The target is an RNA 2',3'-cyclic phosphodiesterase from Alicyclobacillus. The site is a surface formed by a helix, neighboring strands and a long, mostly looped stretch near the C-terminus. The binder is a nanobody (VHH).

Target sequence: MHEAQRGEVQRGEGRRLFFGIALPDTLKQSLGRMQQALQRSGVAAGNWSDPSLFHITVLFLGQRPEEERERLVEAGARAASLASPFELTLGTLGVFERNRILWMGLAENDGMASLRQLHAAVQRAVGALELRDWQLDTRRYQPHLTLARKLDVRTFQALDVPSDIEDAGRGGVRMFPVEQLCLFESTRMAGKLTYPVVKAFPLG

Starting nanobody: QVQLQESGGGLVQAGGSLRLSCAASGNTILIFYMGWYRQAPGKEREFVAGIFIDLTSYADSVKGRFTISRDNAKNTVYLQMNSLKPEDTAVYYCAAQGIRRGSLYWGQGTQVTVSS

A model of the two together, with the target as the first chain:
Amino acid sequence: MHEAQRGEVQRGEGRRLFFGIALPDTLKQSLGRMQQALQRSGVAAGNWSDPSLFHITVLFLGQRPEEERERLVEAGARAASLASPFELTLGTLGVFERNRILWMGLAENDGMASLRQLHAAVQRAVGALELRDWQLDTRRYQPHLTLARKLDVRTFQALDVPSDIEDAGRGGVRMFPVEQLCLFESTRMAGKLTYPVVKAFPLG
Amino acid sequence: QVQLQESGGGLVQAGGSLRLSCAASGNTILIFYMGWYRQAPGKEREFVAGIFIDLTSYADSVKGRFTISRDNAKNTVYLQMNSLKPEDTAVYYCAAQGIRRGSLYWGQGTQVTVSS
């Protein structure tokens, strides 16, 4: 018989969903060049994210049955209607050491506050659906943009640059607008990971 | 340590041009952002122009008049300032941002004075 339960169920993985924020294509391309520069400088990782997949996750949903799709779309629309467009500013690189994830952070400014509010709104709207076998993630929301997984943390930590603490809130140069929330599907097409947009929800 | 040195400031008549330079030296390998900021007397320092990797950004007040560019081999950023106005008078500061910390490295500033 076939690879029993998991092989058949996971084929096409068209039901793995998350709410997130898309990035402009030009920013994705520039971050891809940053990945290349990091690699040339000796940073090693087992999996550098494909720049076409760059995003900021708002709420991860995991594998969800198809019958939940319309309810999730309605929840996304409700959450988005409660927010206004805002801007995010890229911050600095960081690491989730236990998970071995290299990420680009976001500046702690008004845009970050708006993002945290959007996350809370999405979390409440989805929670109200009482989805079967889905549990609220109680961990602190740490918005970020993943650049690499299976990071060799030591190679990143070896990049020691001096820092001064100063408020950078004066019109960050790496700002980009957030005008919509997206529901993404995480799936493989011809073996390649892709994140097609199931639905985009204008904010406001 | 990263050191930023501005040059190219001076006195110029309205309508004129200046080209500012900012050279980064020291441990510069992973400086992905450099930019120009300015501070007029009695005002807060404000963003003028910046370059993140290859993406340029400008304050609305300078779009079309100023151009930022970068020589990656020399870790030097330039600000070509055309059609200068008296309100462009300020101390211009170069800034750079490191990869793991949110703070900016600042130069000492160069004075630009535009007379009418």

All structures and outcomes here come from computational prediction, and none has been tested in the lab. Residues are numbered sequentially along each chain, without an antibody numbering scheme. Each round mutates the template, meaning the best nanobody so far, and is compared with it.

At the start, the nanobody's CDR1 and CDR2 lie along the target helix that carries Ser30 and Met34. CDR3 reaches the target's Leu93 strand and the stretch from Phe156 onward, while the framework meets the target's Arg170 and Val173.

In round 1, Phe52→Met in CDR2 with Gly98→Leu in CDR3 is predicted to destabilize the complex greatly. Phe52 packs against the target's Leu31, Met34, Leu90 and Arg174, whereas Gly98 only grazes the target's Thr92. The variant has no reliable pose. Flexible methionine may fill the mostly hydrophobic pocket less well than a ring, but the added bulk at 98 could also contribute.

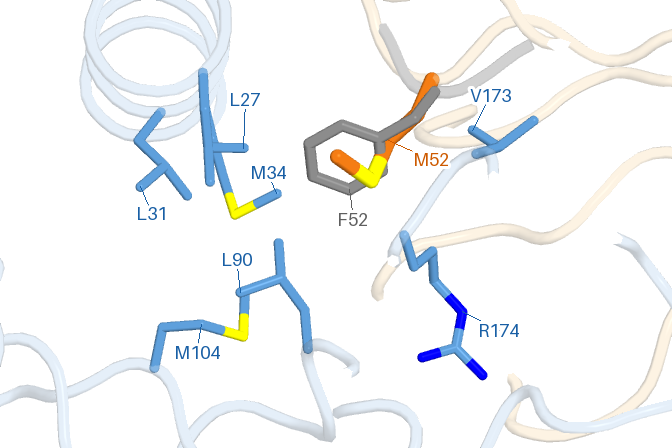
Phe52→Met, with the old side chain in gray, the new one in orange and target residues, including Leu31, Met34 and Leu90, in blue. In every panel, a dashed line is a polar contact in that particular model; the discussion ignores those that don't recur across predictions.

With Asp54→Arg in round 2, the binder is predicted to grip the target far worse. Asp54, in CDR2, hydrogen-bonds to the target's Ser30 and forms a salt bridge with its Arg33. The mutant cannot be placed with confidence, plausibly because the charge reversal sets one arginine against another.

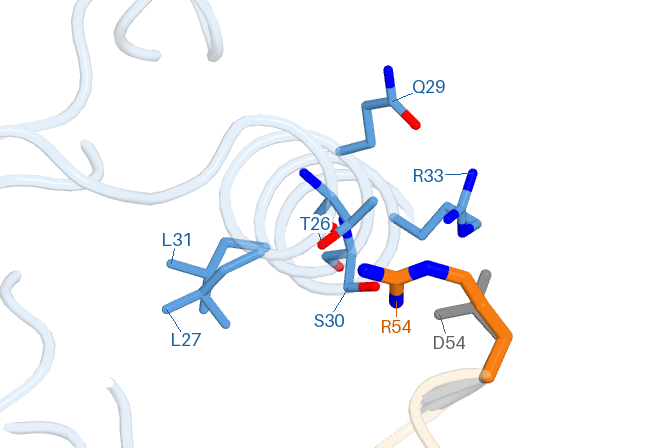
Asp54→Arg, laid onto the template's pose, beside the target's Ser30 and Arg33.

The predicted affinity conferred by Ser57→Gly and Arg101→Lys in round 3 roughly equals the template's. Position 57, in CDR2, only brushes the area around the target's Val173 with either residue. In CDR3, Lys101 makes backbone hydrogen bonds with the target's Thr92 and Ser163, which Arg101 merely skims. Meanwhile the nanobody's Phe52 loses its packing on the target's Leu31, and its Leu55 comes off the target's Thr26. Gains and losses may cancel, and the template stays.

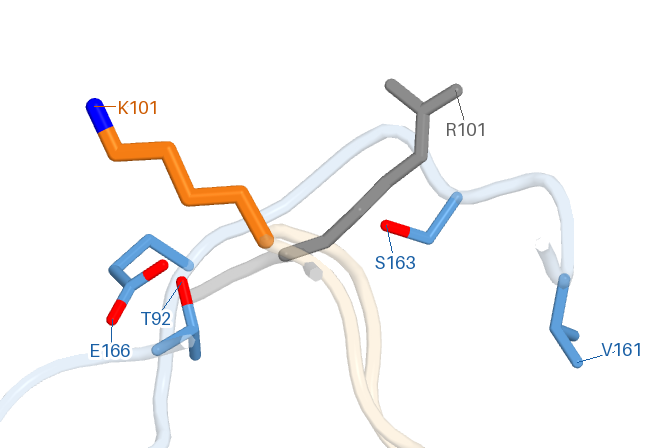
Arg101→Lys near the target's Thr92, Val161 and Ser163.

Round 4, Ser57→Leu, destabilizes the modelled complex. Serine sits at the fringe of the target's Val173 and Arg174, and leucine leaves the pose uncertain. Since glycine is tolerated in the round 3 pair, there may simply be too little room for a bulky side chain.

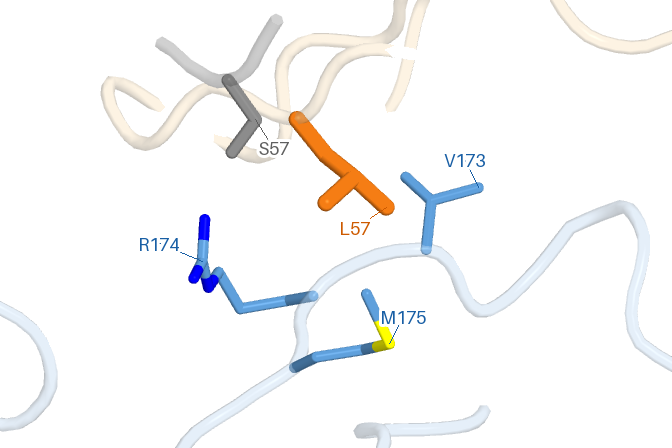
Ser57→Leu next to the target's Val173, Arg174 and Met175.

With Phe52→Leu in round 5, the expected grip is far worse. No dependable pose replaces the ring's packing against the target's Leu31, Met34 and Leu90. This mutation comes alone, so it suggests that hydrophobicity is not enough and that the pocket needs the size or flat shape of phenylalanine.

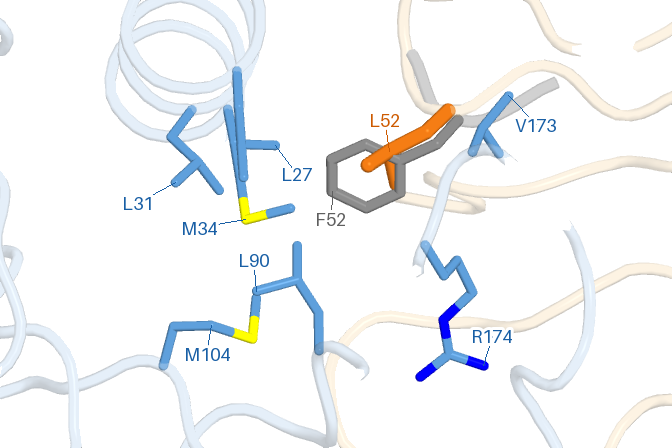
Phe52→Leu among the target's Leu31, Met34, Leu90 and Met104.

In round 6, the computed affinity with Ile53→Ser trails the template's by a wide margin. Ile53, in CDR2, rests on Ser30 and Met34 of the target helix, and the serine variant finds no convincing placement. A small polar side chain probably gives up the nonpolar cover that this face of the helix favors.

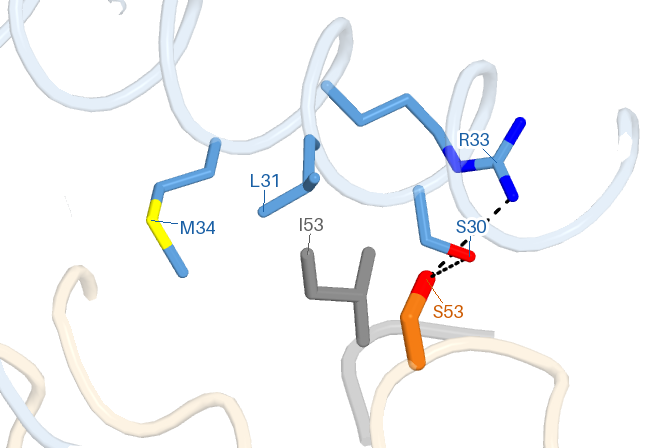
Ile53→Ser facing the target's Ser30, Arg33 and Met34.

Round 7, Tyr33→His in CDR1, leaves the predicted stability essentially unchanged. Tyrosine packs on the target's Val173, while histidine instead packs against and hydrogen-bonds to the target's Arg174. In CDR2, Ile53 picks up the target's Leu31 as Phe52 loses it, and Leu55 lets go of the target's Thr26 and Leu27. This looks like an even trade, and the template keeps tyrosine.

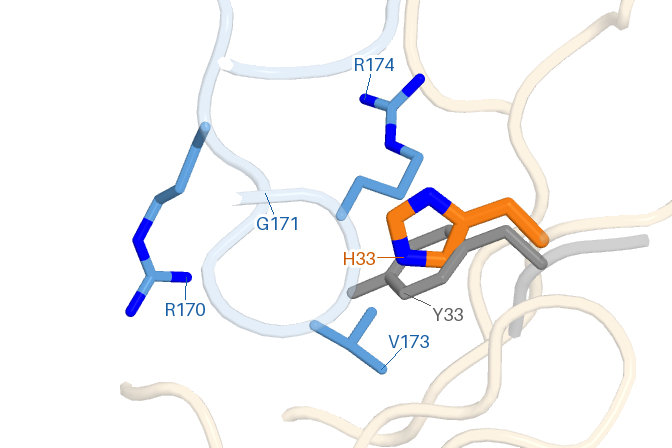
Tyr33→His beside the target's Val173 and Arg174.

With Ile29→Ala and Ile53→Val in round 8, the binder is predicted to grip the target better. Ile29, in CDR1, hardly reaches the target's Ser41, and alanine has no lasting contact. Val53 stays on the target's Ser30 but packs on Arg33 in place of Met34. In CDR3, Arg100 gains a hydrogen bond to the backbone of the target's Phe156, and Ser103 leaves the target's Ile165. Unlike serine, valine preserves a branched nonpolar group at 53, which may be why it fits. Neither mutation can be credited separately, and both enter the template.

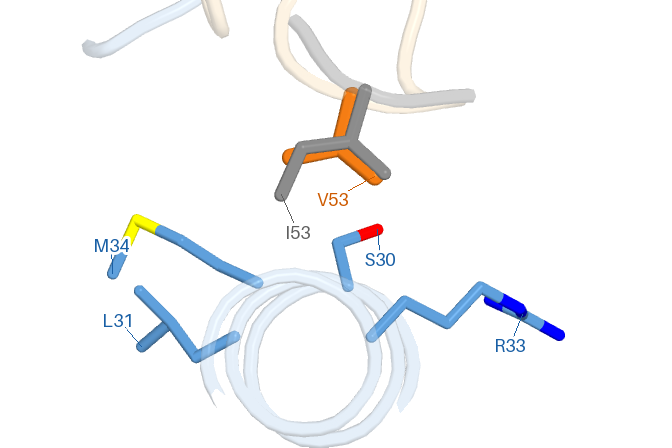
Ile53→Val against the target's Ser30, Arg33 and Met34.

The affinity expected from Leu30→Phe and Asp54→Asn in round 9 falls far short of the template's. Leu30, in CDR1, packs on the target's Ser41 and Leu159, and Asp54 engages the target's Ser30 and Arg33. The pair yields no trustworthy pose. Asparagine can still hydrogen-bond but cannot form the salt bridge, and phenylalanine may crowd the space that leucine fills. Either could be responsible.

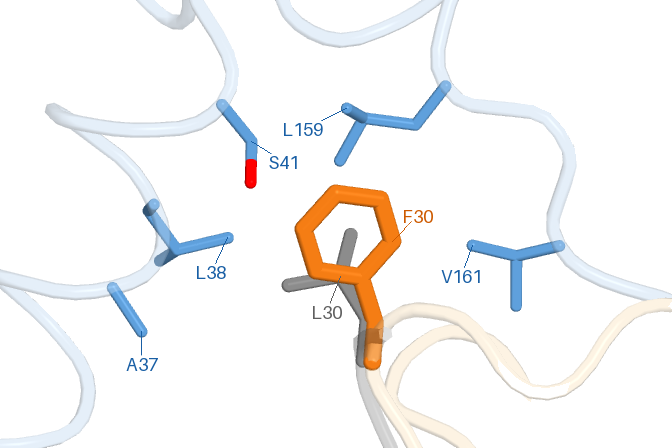
Leu30→Phe near the target's Leu38, Ser41 and Leu159.

Round 10 combines Ala29→Ile with Ile99→Leu and is predicted to destabilize the complex. The restored Ile29 again just brushes the target's Ser41. In CDR3, Leu99 keeps isoleucine's packing and backbone-to-backbone hydrogen bond with the target's Leu93, but exchanges the target's Val161 for Leu38. The loss could come from the altered branching at 99, from undoing part of round 8, or from both.

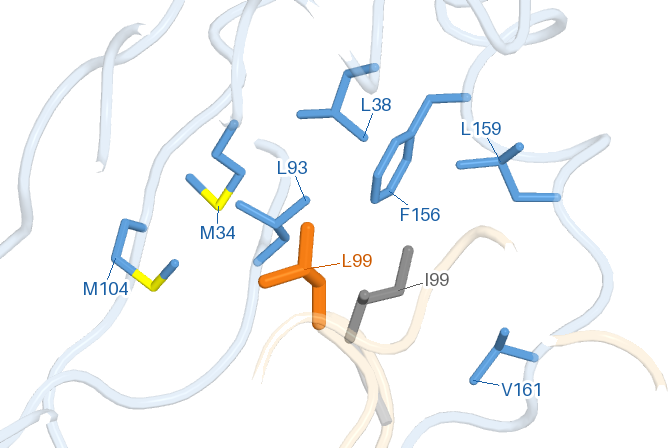
Ile99→Leu among the target's Leu38, Leu93 and Val161.

With Thr56→Pro in round 11, the modelled grip is far better. Neither residue at this CDR2 position touches the target steadily, so contacts do not explain the result. Proline restricts the backbone and may hold the loop carrying Phe52, Asp54 and Leu55 in a shape that suits the helix. Pro56 joins the template.

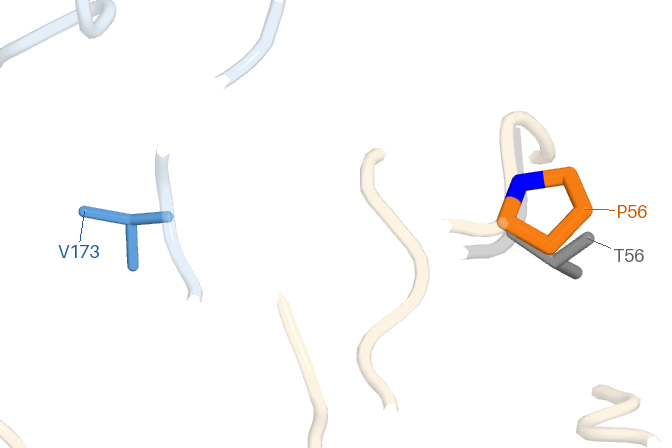
Thr56→Pro, with the target's Val173.

In round 12, the predicted affinity with Phe52→Arg lies far below the template's. Phe52 is by now surrounded by the target's Leu27, Ser30, Leu31, Met34, Leu90 and Met104. With arginine, no credible pose emerges. Burying a charge among these largely nonpolar residues is probably costly, and arginine, like methionine and leucine, lacks the aromatic ring.

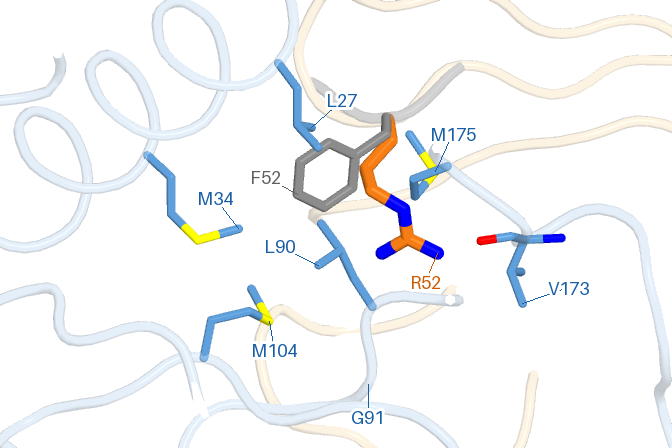
Phe52→Arg, overlaid on the template's pose, with the target's Leu27, Met34, Leu90 and Met104.

Round 13, Arg100→Phe in CDR3, strongly destabilizes the computed complex. In this template arginine packs on the target's Val161. Phenylalanine spreads over the target's Phe156, Leu159, Asp160, Val161 and Pro162, and the nanobody's Ser103 gains a hydrogen bond to the backbone of the target's Asp164. These added contacts do not account for the loss. Removing a positive charge near the acidic Asp160, its salt-bridge partner in the starting design, may matter more.

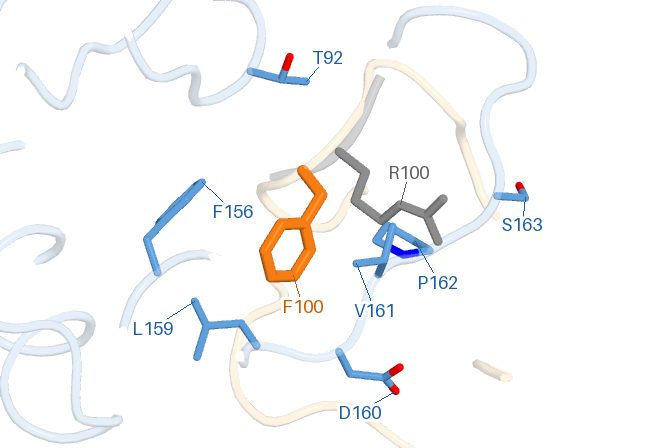
Arg100→Phe along the target's Phe156, Leu159, Asp160, Val161 and Pro162.

With Ser103→Thr and Leu104→Thr in round 14, the binder is expected to grip worse. Both original CDR3 residues only skim the target loop around Ile165. Thr103 packs on the target's Asp164 and hydrogen-bonds to its Pro162 backbone, while Thr104 stays loosely attached. The nanobody's Tyr33 and Gln97 also engage the target's Arg174, and its Val53 packs on the target's Arg33. Again, new contacts offer no explanation for the decline.

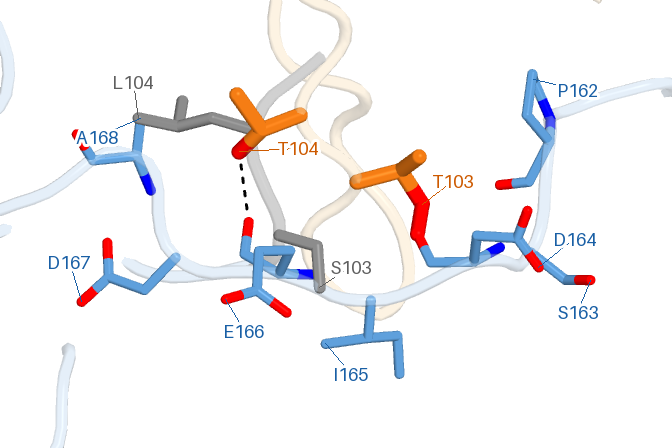
Ser103→Thr and Leu104→Thr beside the target loop from Pro162 to Ala168.

The modelled affinity conferred by Ser57→Asp and Ile99→Leu in round 15 trails the template's. Asp57 grazes the target's Val173, where serine grazes Arg174, and forms no salt bridge. Leu99 holds on to the target's Leu93 but loses Phe156 and Val161, although the nanobody's Arg100 now packs on that phenylalanine. Both variants with Leu99 lose Val161 and fare worse, which hints that isoleucine fits better, but each carries another mutation.

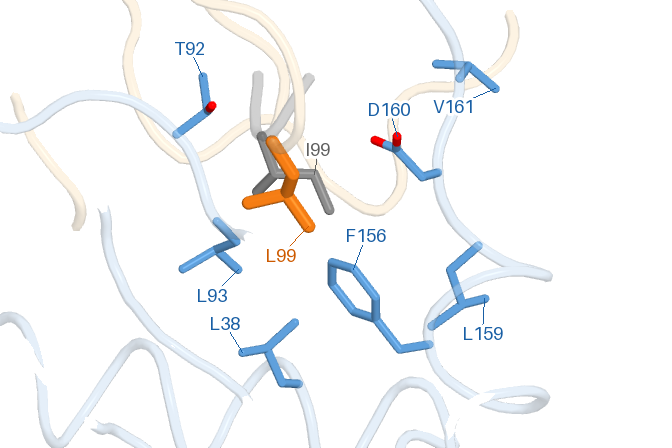
Ile99→Leu with the target's Leu93, Phe156 and Val161.

Round 16, Leu104→Thr alone, is predicted to destabilize the complex. Leucine lightly touches the target's Ile165, Asp167 and Gly169, and threonine only brushes Ile165 and Asp167. In this pose the smaller residue seems to give up nonpolar surface without finding a partner for its hydroxyl. It could also account for the decline in round 14.

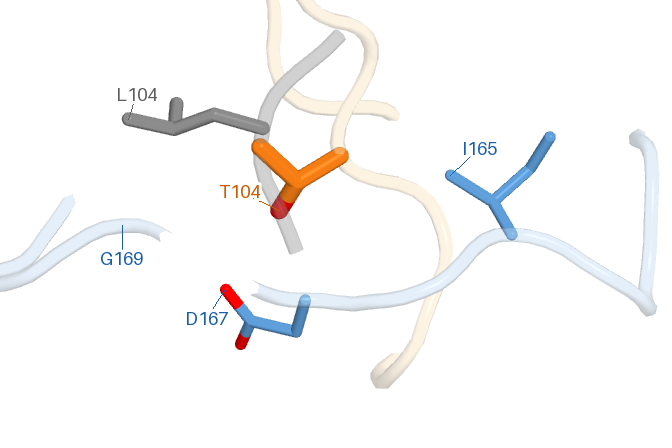
Leu104→Thr near the target's Ile165, Asp167 and Gly169.

With Gly98→Asp and Leu104→Thr in round 17, the predicted grip is better. The pose shifts, and Thr104 now hydrogen-bonds to the backbone of the target's Asp167 and Gly169. Asp98 only grazes the target's Thr92 and Val161, where glycine has no steady contact. The nanobody's Ile99 and Arg100 both leave the target's Val161, with Ile99 gaining the target's Met104 and Arg100 its Phe156 and Gln157. The nanobody's Tyr105 comes off the target's Pro162.

Since Thr104 alone is unfavorable, adding Asp98 makes the difference, perhaps by reshaping CDR3 so that the threonine reaches its partners. Asp98 is not tested on its own, and both mutations pass into the template.

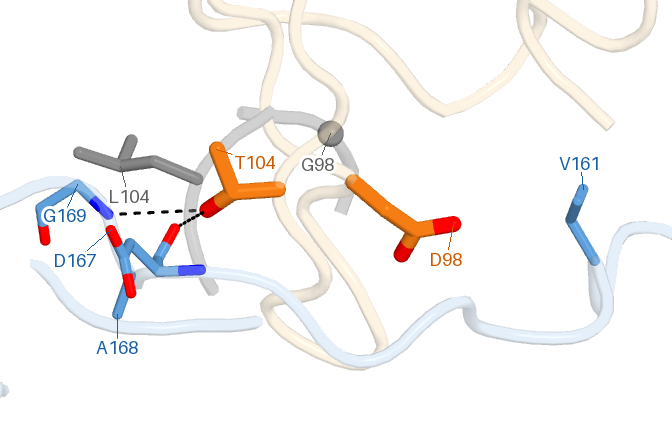
Gly98→Asp and Leu104→Thr with the target's Val161, Asp167, Ala168 and Gly169.

In round 18, the affinity computed for Leu55→Val is far lower than the template's. Leu55 packs on the target's Leu27, whereas valine barely reaches the target's Thr26 and Ser30. The shorter side chain apparently cannot span the gap to the helix, and a new hydrogen bond from the nanobody's Ser103 to the backbone of the target's Ile165 does not compensate.

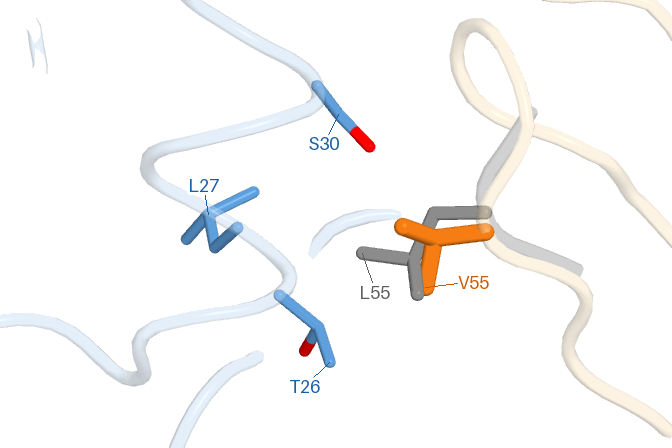
Leu55→Val opposite the target's Thr26, Leu27 and Ser30.

The best design overall is the round 17 template, carrying Ile29→Ala, Ile53→Val, Thr56→Pro, Gly98→Asp and Leu104→Thr. Its interface is modelled with confidence, and it is predicted to bind far better than the starting nanobody.

Final nanobody: QVQLQESGGGLVQAGGSLRLSCAASGNTALIFYMGWYRQAPGKEREFVAGIFVDLPSYADSVKGRFTISRDNAKNTVYLQMNSLKPEDTAVYYCAAQDIRRGSTYWGQGTQVTVSS

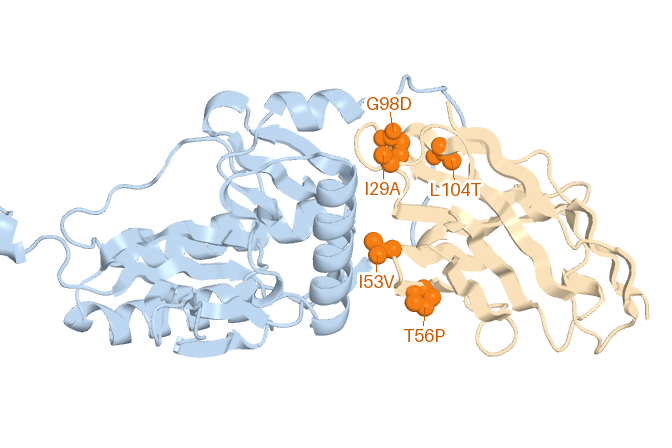
The whole final complex, with the target in pale blue, the nanobody in pale orange and side chains that differ from the start as orange spheres.

The predictions favor a binder anchored on the target helix through CDR2. That means an aromatic Phe52 in the pocket of the target's Leu27, Leu31, Met34 and Leu90, an acidic Asp54 facing the target's Ser30 and Arg33, and a leucine at 55 long enough to reach the target's Leu27. A branched nonpolar residue suits position 53, proline suits 56, and a small uncharged residue appears to suit 57, where the final serine hydrogen-bonds to the backbone of the target's Val173. Nearby, the nanobody's Leu30 and Phe32 cover the target's Leu159 and the helix around Ala37, while its Tyr33 and Phe47 pack on the target's Val173.

In CDR3, the predictions favor keeping Ile99, which pairs backbone to backbone with the target's Leu93, and a basic Arg100 beside the target's Phe156, Gln157 and Asp160. The nanobody's Arg101 also forms a salt bridge with that aspartate in the final model. Thr104 is favored only in company with Asp98.

The predictions argue against losing the ring at 52, making 53 small and polar, reversing the charge at 54, shortening 55, adding bulk at 57 or replacing the arginine at 100 with a hydrophobic ring. Extra contacts along the target's C-terminal loop do not by themselves bring stronger predicted binding.